The target is the C-type lectin domain family 4 member E-like protein from Clupeocephala, a large group of bony fishes, and the sequence used here may be one domain of it. C-type lectin domains share a compact fold, and many of them recognize carbohydrates.

Target sequence: MWRYFNHSLYHIGFQWGNWSQSRQYCREKSADLVIINSREEQEFVDSLSKGSFASFWIGLTDRDTEGVWKWVDGTALNTGYWDGGSPSNLNGNEDCVATDHNFYSLKSWNAVSCSNRLSLICEKRLF

Starting binder, a 72-residue minibinder: SDDEVEEFLGADPDEMSREELEEAMRRMLRFLAKRPGASDQRLRVFRKYLRYGSVEDLRQGVRFLQRMVREQ

A model of the two together, with the target as the first chain:
């Protein structure tokens, strides 16, 4: 099911996959992993994740250059909604970003190993 | 062990107190954490619900965990 918000369609996938598999799933639907670039979009994405008991891959990674976070469209991270203590990157292997509902804060992102098997959020821009 | 979670698989979350729901969630999460392929990220999500969730959130959490345990 696809939800409309602010010129994009969003899909929550409960497929169990690593970051690359999850990105491929979205790409096969002519979408990509979600890019979150405004407070309003973060609020909307958070509303999709509440009550699901899952973490969701988003389209953010530093695999190209350690410590430099880039969205799947190649743009650099500007404002991040990081949970406390993240990103820690304790062994240099937490290179992908997941989000899950945080009850009293919009700061819901965590840097985690790209090999984790999580759910996903796809975004398809309408234009 | 597996025996510690069996009693919760047949329980109805609608009939449980908050304290019973929390205990069931903790024990089912402990069981799942011992399984191959366990995810620290998933455990973190459930811990947030234990800390901040309403009774209804906990009921839904127990239903979710019951399904996950049965699928092991």
């Amino acid at each position: 099911m696809w939800r409309y918000f602010n010129h994009s369609l969003y899909h929550i996938g409960f497929q169990w996959g690593n970051w690359s598999q999850s990105r491929q799933y979205c790409r096969e639907k002519s979408a990509d992993l979600v890019i979150i670039n405004s407070r309003e979009e973060q609020e909307f994405v958070d509303s999709l994740s509440k009550g699901s008991f899952a973490s969701f891959w988003i389209g953010l990674t530093d695999r190209d250059t350690e410590g430099v976070w880039k969205w799947v469209d190649g743009t650099a991270l500007n404002t991040g909604y990081w949970d406390g203590g993240s990103p820690s990157n304790l062994n240099g292997n937490e290179d992908c970003v997941a989000t899950d509902h945080n009850f009293y804060s919009l700061k819901s992102w965590n840097a985690v190993s790209c090999s984790n098997r999580l759910s996903l959020i796809c975004e398809k821009r309408l234009f | 062990s597996d025996d510690e979670v069996e009693e919760f698989l047949g329980a109805d979350p609608d009939e449980m107190s908050r304290e019973e729901l929390e205990e069931a969630m903790r024990r089912m999460l402990r069981f799942l954490a011992k399984r191959p392929g366990a995810s620290d990220q998933r455990l973190r999500v459930f811990r947030k619900y234990l800390r901040y969730g309403s009774v209804e959130d906990l009921r839904q959490g127990v239903r979710f965990l019951q399904r996950m345990v049965r699928e092991q």

The site is mostly loop surface with a mixed character. Target residues Trp16, Phe53, Phe103 and Tyr104 offer aromatic surface, Asp100 brings negative charge, and Ser55 and the backbone of Gly51 and His101 offer hydrogen bonds. The binder meets this site mainly with its third helix, while Gln60 and Phe64 on its fourth helix add contacts to the target's Phe53. The structures are computed, and every effect on binding comes from the interface scoring of a structure prediction model, not from an experiment.

## Step 1: Gln41 to Glu and Gly53 to Leu

Gln41, on the binder's third helix, hydrogen-bonds to the target's Ser55 and rests against Ser55 and Leu118. Gly53, in a binder loop, only grazes the target's Phe103. The first substitution adds a negative charge, the second a bulky nonpolar side chain. Together they bring a large predicted loss, and the starting design remains the reference. The model settles on no reliable placement for the pair, so there are no new contacts to read. One possible reason is that Glu41 puts a negative charge in a neighborhood that already holds the target's Asp100.

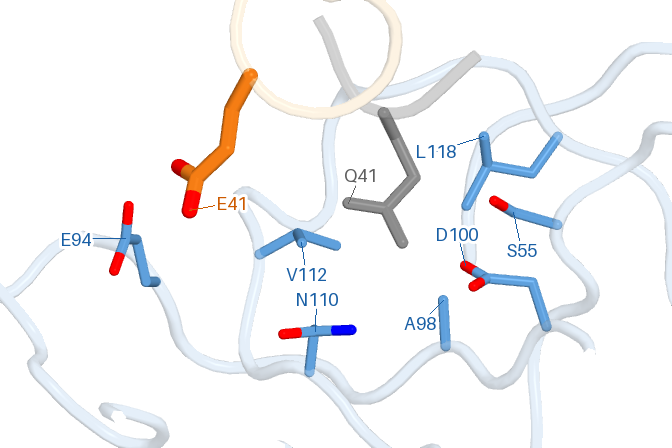
Gln41 to Glu, laid onto the earlier design's pose, with the old side chain in gray, the new one in orange and target residues including Ser55, Asp100 and Leu118 in blue. Each close-up shows one of several predicted models, with close polar atoms joined by dashes; the text counts only contacts that most of the models share.

## Step 2: Val45 to Pro and Phe64 to Leu

Val45, on the third helix, sits against the target's Phe53 and Asp100. Phe64, on the fourth, also leans on Phe53. This step puts a proline in the first position and a smaller, non-aromatic side chain in the second. The double variant is expected to be a stronger binder and becomes the new reference. Pro45 keeps both of Val45's contacts and adds the target's Ala54, while Leu64 still touches Phe53. Elsewhere, the binder's Ser39 now hydrogen-bonds to Asn116, the backbone of Gln41 to Ser55, and Arg44 lies against Asp100. Proline is often awkward within a helix, so the gain is not an obvious one; the wider contacts may account for it, but the two substitutions cannot be separated.

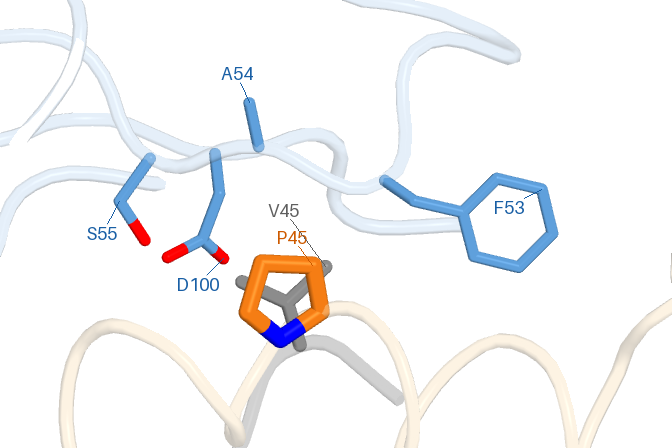
Val45 to Pro beside the target's Phe53, Ala54, Ser55 and Asp100.

## Step 3: Phe8 to Tyr and Arg42 to Phe

Phe8, on the binder's first helix, has no steady contact with the target. Arg42, on the third, lies against the target's Trp16. The substitutions add a hydroxyl group at position 8 and trade a charged side chain for an aromatic one at position 42. The calculation disfavors this pair, and the reference does not change. Phe42 still covers Trp16, and Pro45 gains a contact with Ser55, but the hydrogen bond from the binder's Ser39 to Asn116 disappears. That lost bond may contribute, though the contacts do not show which substitution is responsible.

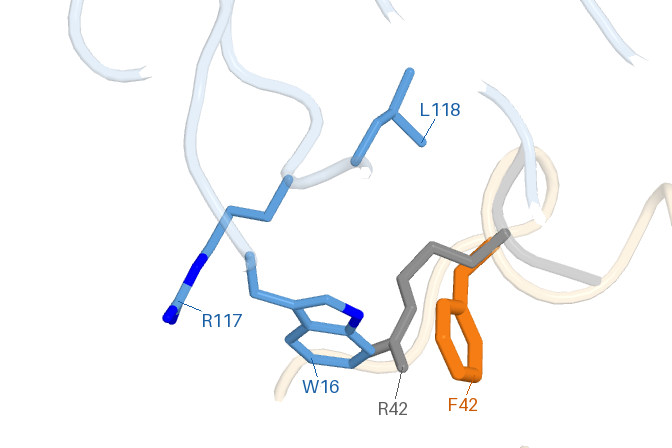
Arg42 to Phe beside the target's Trp16, Arg117 and Leu118.

## Step 4: Gln41 to Leu and Arg42 to Ser

In the reference, Gln41 hydrogen-bonds through its side chain to the target's Ser55 and Asp100, and through its backbone to Ser55. It also touches Ser55, Val112 and Leu118. Arg42 covers Trp16. Here Gln41 gives way to a nonpolar side chain of similar length, and Arg42 to a small polar one. A large predicted loss follows, so the reference stands. No trustworthy pose emerges. Leucine cannot make the side-chain hydrogen bonds of Gln41, and serine has much less surface to lay on Trp16; either change could plausibly matter.

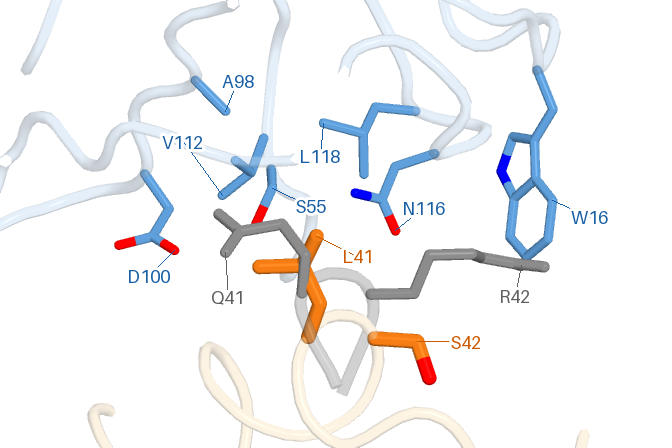
Gln41 to Leu and Arg42 to Ser, with target residues including Trp16, Ser55, Asp100 and Leu118.

## Step 5: Ser39 to Glu and Tyr49 to Phe

Ser39, in the loop before the third helix, hydrogen-bonds to the target's Asn116. Tyr49, on that helix, hydrogen-bonds to the backbone of Gly51 and packs on Gly51, Phe53 and Phe103. The step adds a negative charge at 39 and removes only a hydroxyl group at 49. The result is expected to be a weaker binder, and the reference is kept. Glu39 does form a salt bridge and a backbone hydrogen bond with the target's Arg117, and Phe49 keeps all of Tyr49's packing. What goes missing is the hydrogen bond to Gly51, along with Arg44's packing on Asp100. The loss of Tyr49's hydroxyl is a likely part of the cost, although the step does not isolate it.

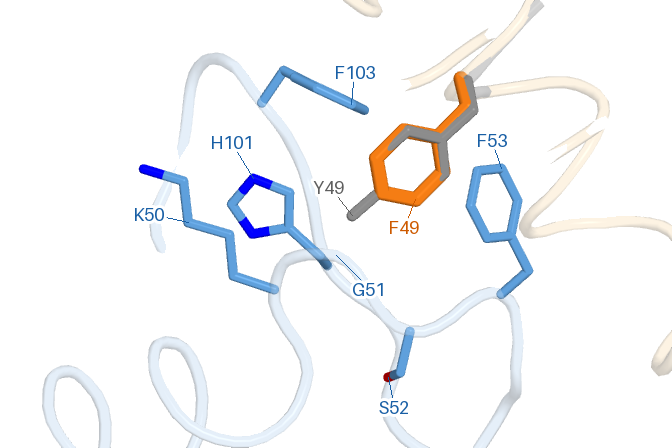
Tyr49 to Phe near target residues including Gly51, Phe53 and Phe103.

## Step 6: Ala38 to Ile and Arg42 to Phe

Ala38, in the same loop as Ser39, makes no steady contact with the target, and Arg42 again starts out against Trp16. The phenylalanine at position 42 returns, this time with a larger nonpolar residue at 38. The calculation favors this combination, which becomes the reference. Phe42 stays on Trp16, and Ile38 still makes no steady contact of its own. Around them, Gln41 reaches the target's Ala98, Pro45 reaches Ser55, and Lys48 packs on Phe103. An aromatic side chain suits Trp16, but the same Phe42 was part of a losing pair in step 3, so its partner matters, and the contacts do not reveal how Ile38 might help.

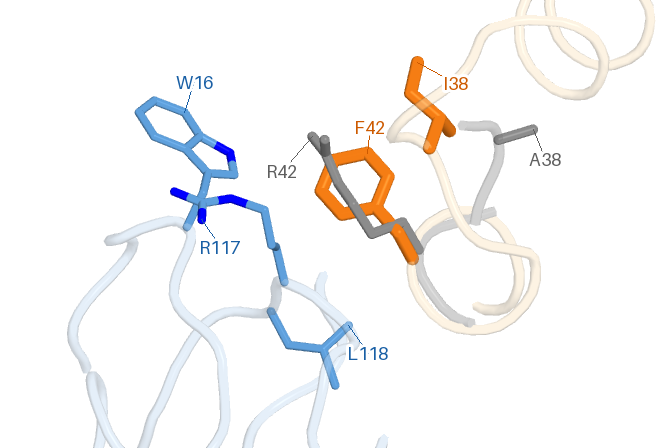
Arg42 to Phe and Ala38 to Ile, with the target's Trp16, Arg117 and Leu118.

## Step 7: Phe42 to Ile and Asp57 to Trp

Phe42 now covers the target's Trp16, while Asp57, on the fourth helix, just reaches Phe53. The substitutions replace an aromatic side chain with a branched aliphatic one, and a small acidic side chain with a very large aromatic one. The predicted loss is large, and the reference holds. The model offers no dependable pose for either new residue. Isoleucine cannot stack on Trp16 as an aromatic ring might, but the bulk of Trp57 could equally be to blame.

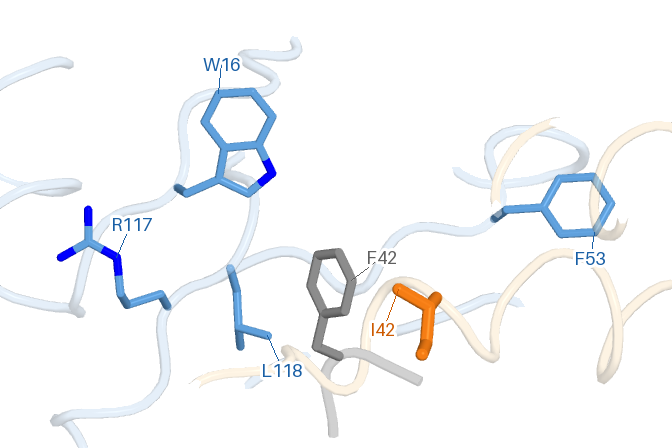
Phe42 to Ile, laid onto the earlier design's pose, near target residues including Trp16 and Leu118.

## Step 8: Lys48 to Val and Gly61 to Leu

Lys48, on the third helix, forms a salt bridge with the target's Asp100, hydrogen-bonds to the backbone of His101 and packs on Phe103. Gly61, on the fourth, has only a marginal contact with Phe53. Valine removes the positive charge at 48, and leucine adds bulk at 61. The pair is expected to be a much weaker binder, leaving the reference in place. Its interface is not resolved with confidence. Valine cannot replace the salt bridge to Asp100, which is a probable reason, though Leu61 may add to the damage.

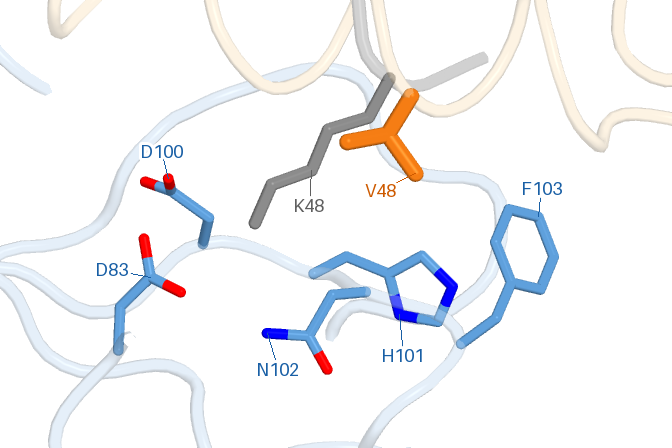
Lys48 to Val among target residues including Asp83, Asp100, His101 and Phe103.

## Step 9: Pro45 to Trp and Gln60 to Ile

Pro45 touches the target's Phe53, Ala54, Ser55 and Asp100, and Gln60, on the fourth helix, packs on Phe53. One substitution brings in a far larger aromatic side chain, the other swaps a polar side chain for a nonpolar one. The calculation strongly disfavors the result, and the reference is unchanged. There is no reliable pose to inspect. Tryptophan may simply be too large for the space that proline fills.

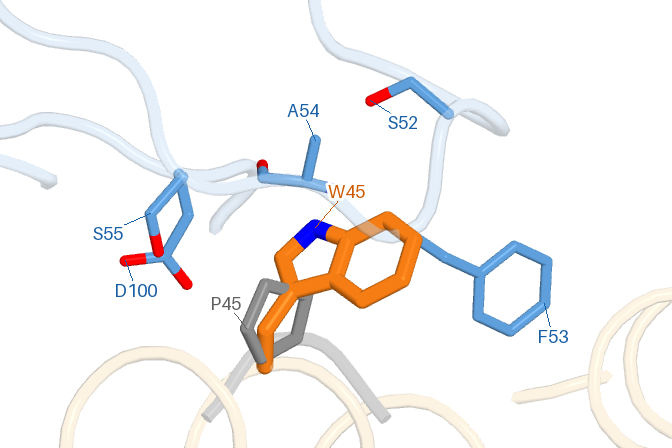
Pro45 to Trp, laid onto the earlier design's pose, with target residues including Phe53, Ala54, Ser55 and Asp100.

## Step 10: Gln41 to Phe and Leu64 to Glu

Gln41 hydrogen-bonds to the target's Ser55 and Asp100 and packs on Ser55, Ala98, Val112 and Leu118; Leu64 rests on Phe53. The step puts an aromatic ring at 41 and a negative charge at 64. It carries a large predicted loss, and the reference stays. Phe41 keeps the packing and even adds Asn110, but its side chain cannot hydrogen-bond, while Glu64 loses steady contact with the target altogether. Arg44 also stops packing on Asp100. Packing alone, it seems, does not make up for the lost polar and nonpolar contacts.

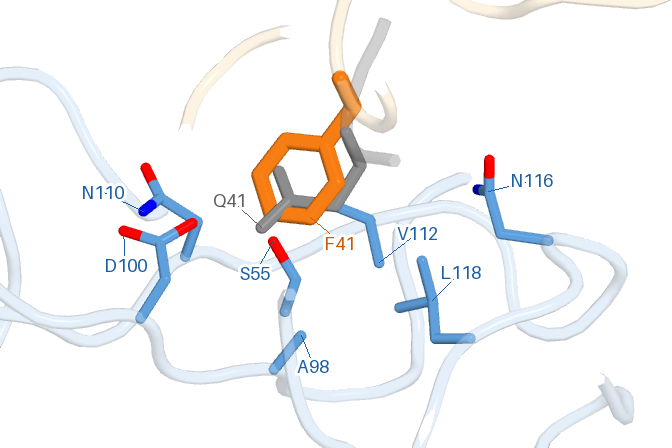
Gln41 to Phe, with target residues including Ser55, Ala98, Asn110, Val112 and Leu118.

## Step 11: Phe46 to His and Gln60 to Glu

Phe46, on the third helix, and Gln60, on the fourth, both pack on the target's Phe53. Histidine is a smaller, more polar ring, and glutamate exchanges a neutral side chain for a charged one. The double variant is predicted to lose heavily, so the reference carries on. The modelled complex is too uncertain to supply new contacts. Both substitutions make the surroundings of a nonpolar aromatic residue more polar, which may be the problem.

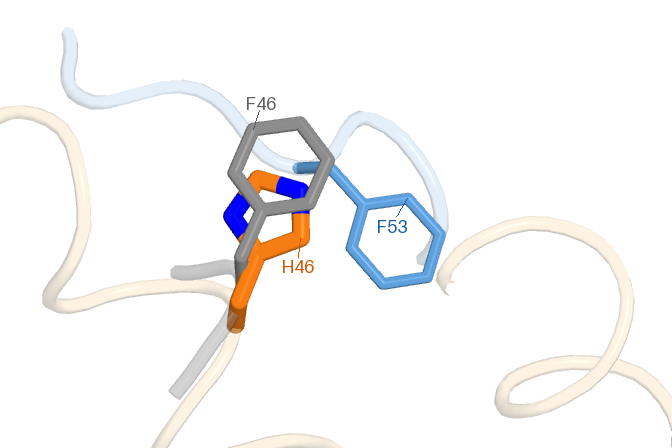
Phe46 to His facing the target's Phe53.

## Step 12: Gln41 to His and Pro45 to Ala

Gln41 has the same hydrogen bonds to Ser55 and Asp100 and the same packing as before, and Pro45 still touches Phe53, Ala54, Ser55 and Asp100. Histidine keeps some polarity at 41 in a different shape; alanine leaves a smaller nonpolar side chain at 45. The outcome is another large predicted loss, with no change of reference. Neither residue can be placed with confidence. Alanine offers less surface than proline, but the contacts cannot say whether that or His41 weighs more.

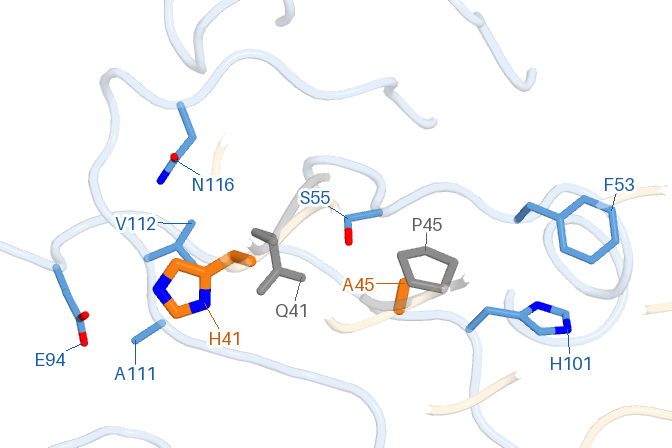
Gln41 to His and Pro45 to Ala, with target residues including Phe53, Ser55 and Val112.

## Step 13: Pro45 to Ser and Tyr49 to Phe

Pro45 packs on the target's Phe53, Ala54, Ser55 and Asp100. Tyr49 hydrogen-bonds to the backbone of Gly51 and packs on Phe53 and Phe103. Serine is small and polar, and phenylalanine again lacks only tyrosine's hydroxyl. The pair is expected to be far weaker, and the reference remains. No firm pose is available. The loss of the Gly51 hydrogen bond is a plausible factor, as in step 5, with the exchange at 45 a possible second one.

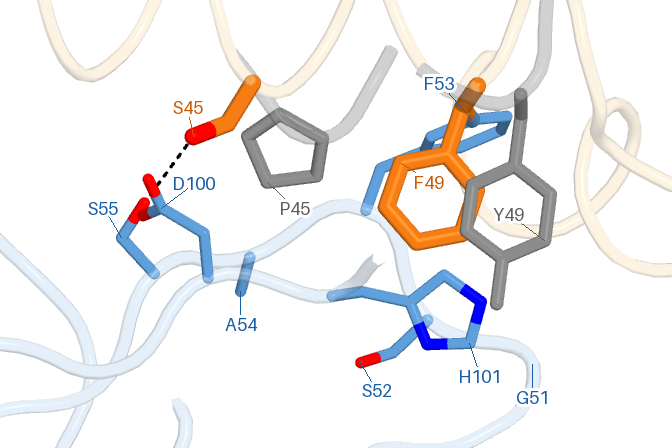
Tyr49 to Phe and Pro45 to Ser, with target residues including Gly51, Phe53, Ser55 and Asp100.

## Step 14: Pro45 to Asp and Tyr49 to Thr

The same two binder residues, with the same contacts, change again: position 45 takes on a negative charge, and position 49 a short side chain with a hydroxyl but no ring. The calculation strongly disfavors this version too, and the reference is retained. The prediction gives no clear interface. Asp45 would sit where Pro45 touches the target's Asp100, so repulsion between like charges is a reasonable suspicion, as is the loss of Tyr49's aromatic ring.

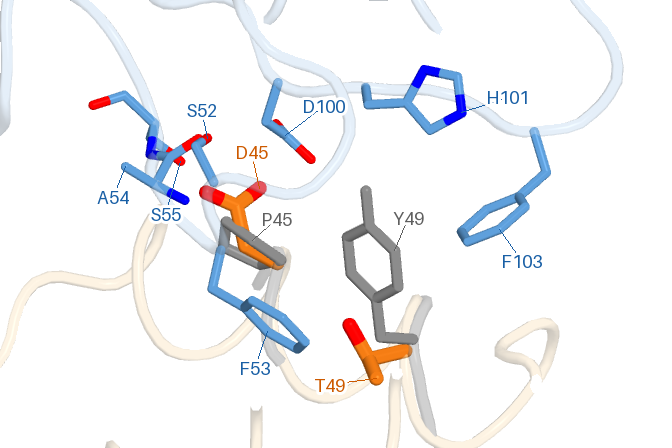
Tyr49 to Thr and Pro45 to Asp, laid onto the earlier design's pose, with target residues including Phe53, Asp100 and Phe103.

## Step 15: Arg44 to Lys and Phe46 to Leu

Arg44, on the third helix, forms salt bridges with the target's Asp83 and Asp100 and packs on Asp100. Phe46 packs on Phe53. Lysine preserves the positive charge, and leucine preserves nonpolar character without the ring. Even so, the predicted loss is large, and the reference stays put. Lys44 keeps both salt bridges but not the packing, and Leu46 still touches Phe53. Gln41 shifts, gaining Asn116 but losing its packing on Ser55 and Ala98 and its hydrogen bond to Asp100. Those losses fit the result, yet the contacts do not explain why such mild substitutions would cause them.

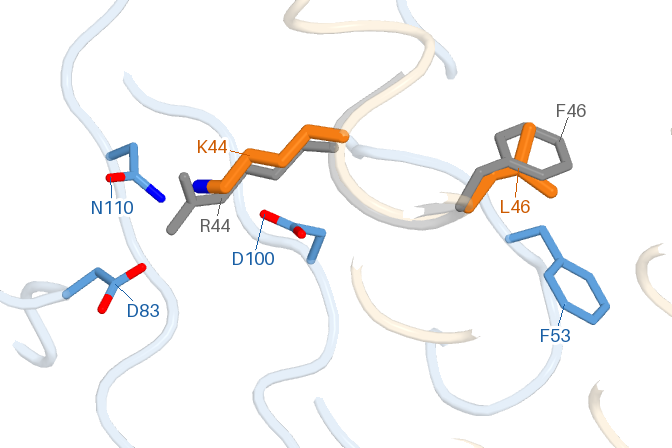
Arg44 to Lys and Phe46 to Leu, with the target's Phe53, Asp83, Asp100 and Asn110.

## Step 16: Lys48 to Asn and Tyr49 to Val

Lys48 has its salt bridge to the target's Asp100, its hydrogen bond to the backbone of His101 and its packing on Phe103. Tyr49 holds the backbone of Gly51 and packs on Phe53 and Phe103. Asparagine is polar but uncharged, and valine is nonpolar, without a ring or hydroxyl. A large loss is predicted, and the reference is not replaced. The new side chains have no dependable positions. Asparagine cannot form the salt bridge, which likely counts against it, alongside whatever Val49 costs.

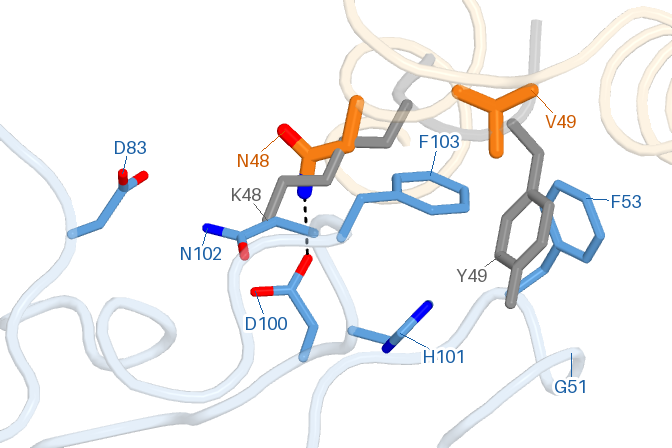
Lys48 to Asn and Tyr49 to Val, with target residues including Gly51, Asp100, His101 and Phe103.

## Step 17: Gly37 to Asp and Glu71 to Ala

Gly37, in the loop before the third helix, and Glu71, near the end of the fourth, both lack steady contact with the target. The first gains an acidic side chain, and the second loses one. This pair is favored by the calculation and becomes the reference. Asp37 now packs on the target's Trp16, beside Phe42, while Ala71 still touches nothing steadily. Ser39 gives up its hydrogen bond to Asn116. The added contact with Trp16 may help, but the contribution of Ala71 cannot be read from the contacts.

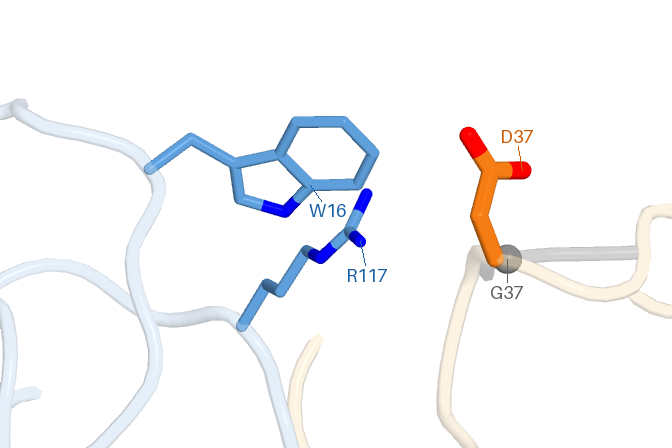
Gly37 to Asp beside the target's Trp16 and Arg117.

## What this target wants from a binder

The design from step 17 is the best overall, with a large predicted gain over the start and a confidently modelled interface.

Final design: SDDEVEEFLGADPDEMSREELEEAMRRMLRFLAKRPDISDQFLRPFRKYLRYGSVEDLRQGVRLLQRMVRAQ

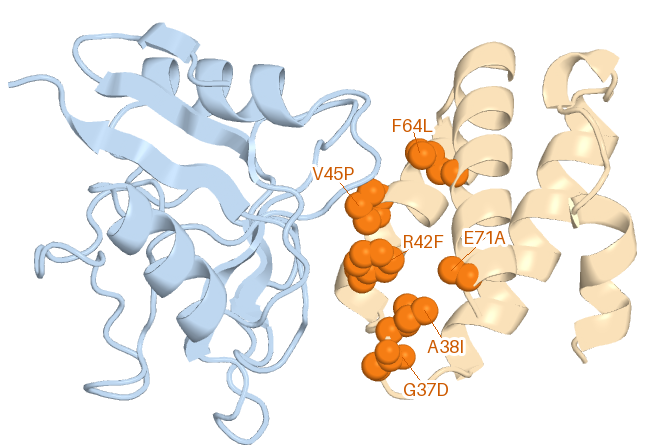
The whole final complex, with the target in pale blue, the binder in pale orange and the side chains that differ from the start as orange spheres.

The predictions favor a third helix that combines charge, hydrogen bonding and aromatic packing. Because every step pairs two substitutions, the lessons for single positions remain tentative.

Near the target's Asp83 and Asp100, positions 44 and 48 call for positive charge. Both variants without it at 48 fare far worse, while Lys44 keeps the salt bridges yet belongs to a losing pair, so arginine is the safer choice there. Position 41 favors glutamine, which both hydrogen-bonds and packs; acidic, aliphatic, aromatic and histidine replacements all appear in heavily losing pairs.

Around the target's Phe53, position 45 favors proline over tryptophan, alanine, serine or aspartate, and position 46 favors phenylalanine. Position 49 favors tyrosine, whose ring packs and whose side chain holds the Gly51 backbone. On the fourth helix, Gln60 and Leu64 add support, and negative charge at either position is best avoided. Tyr52, which packs on the target's Phe103 and Tyr104, is never varied.

Trp16 is best met by an aromatic side chain at position 42, with Asp37 as a possible helper; serine and isoleucine at 42 both occur in losing pairs. Phe42 itself wins with one partner and loses with another, a reminder that a substitution is best judged together with its surroundings.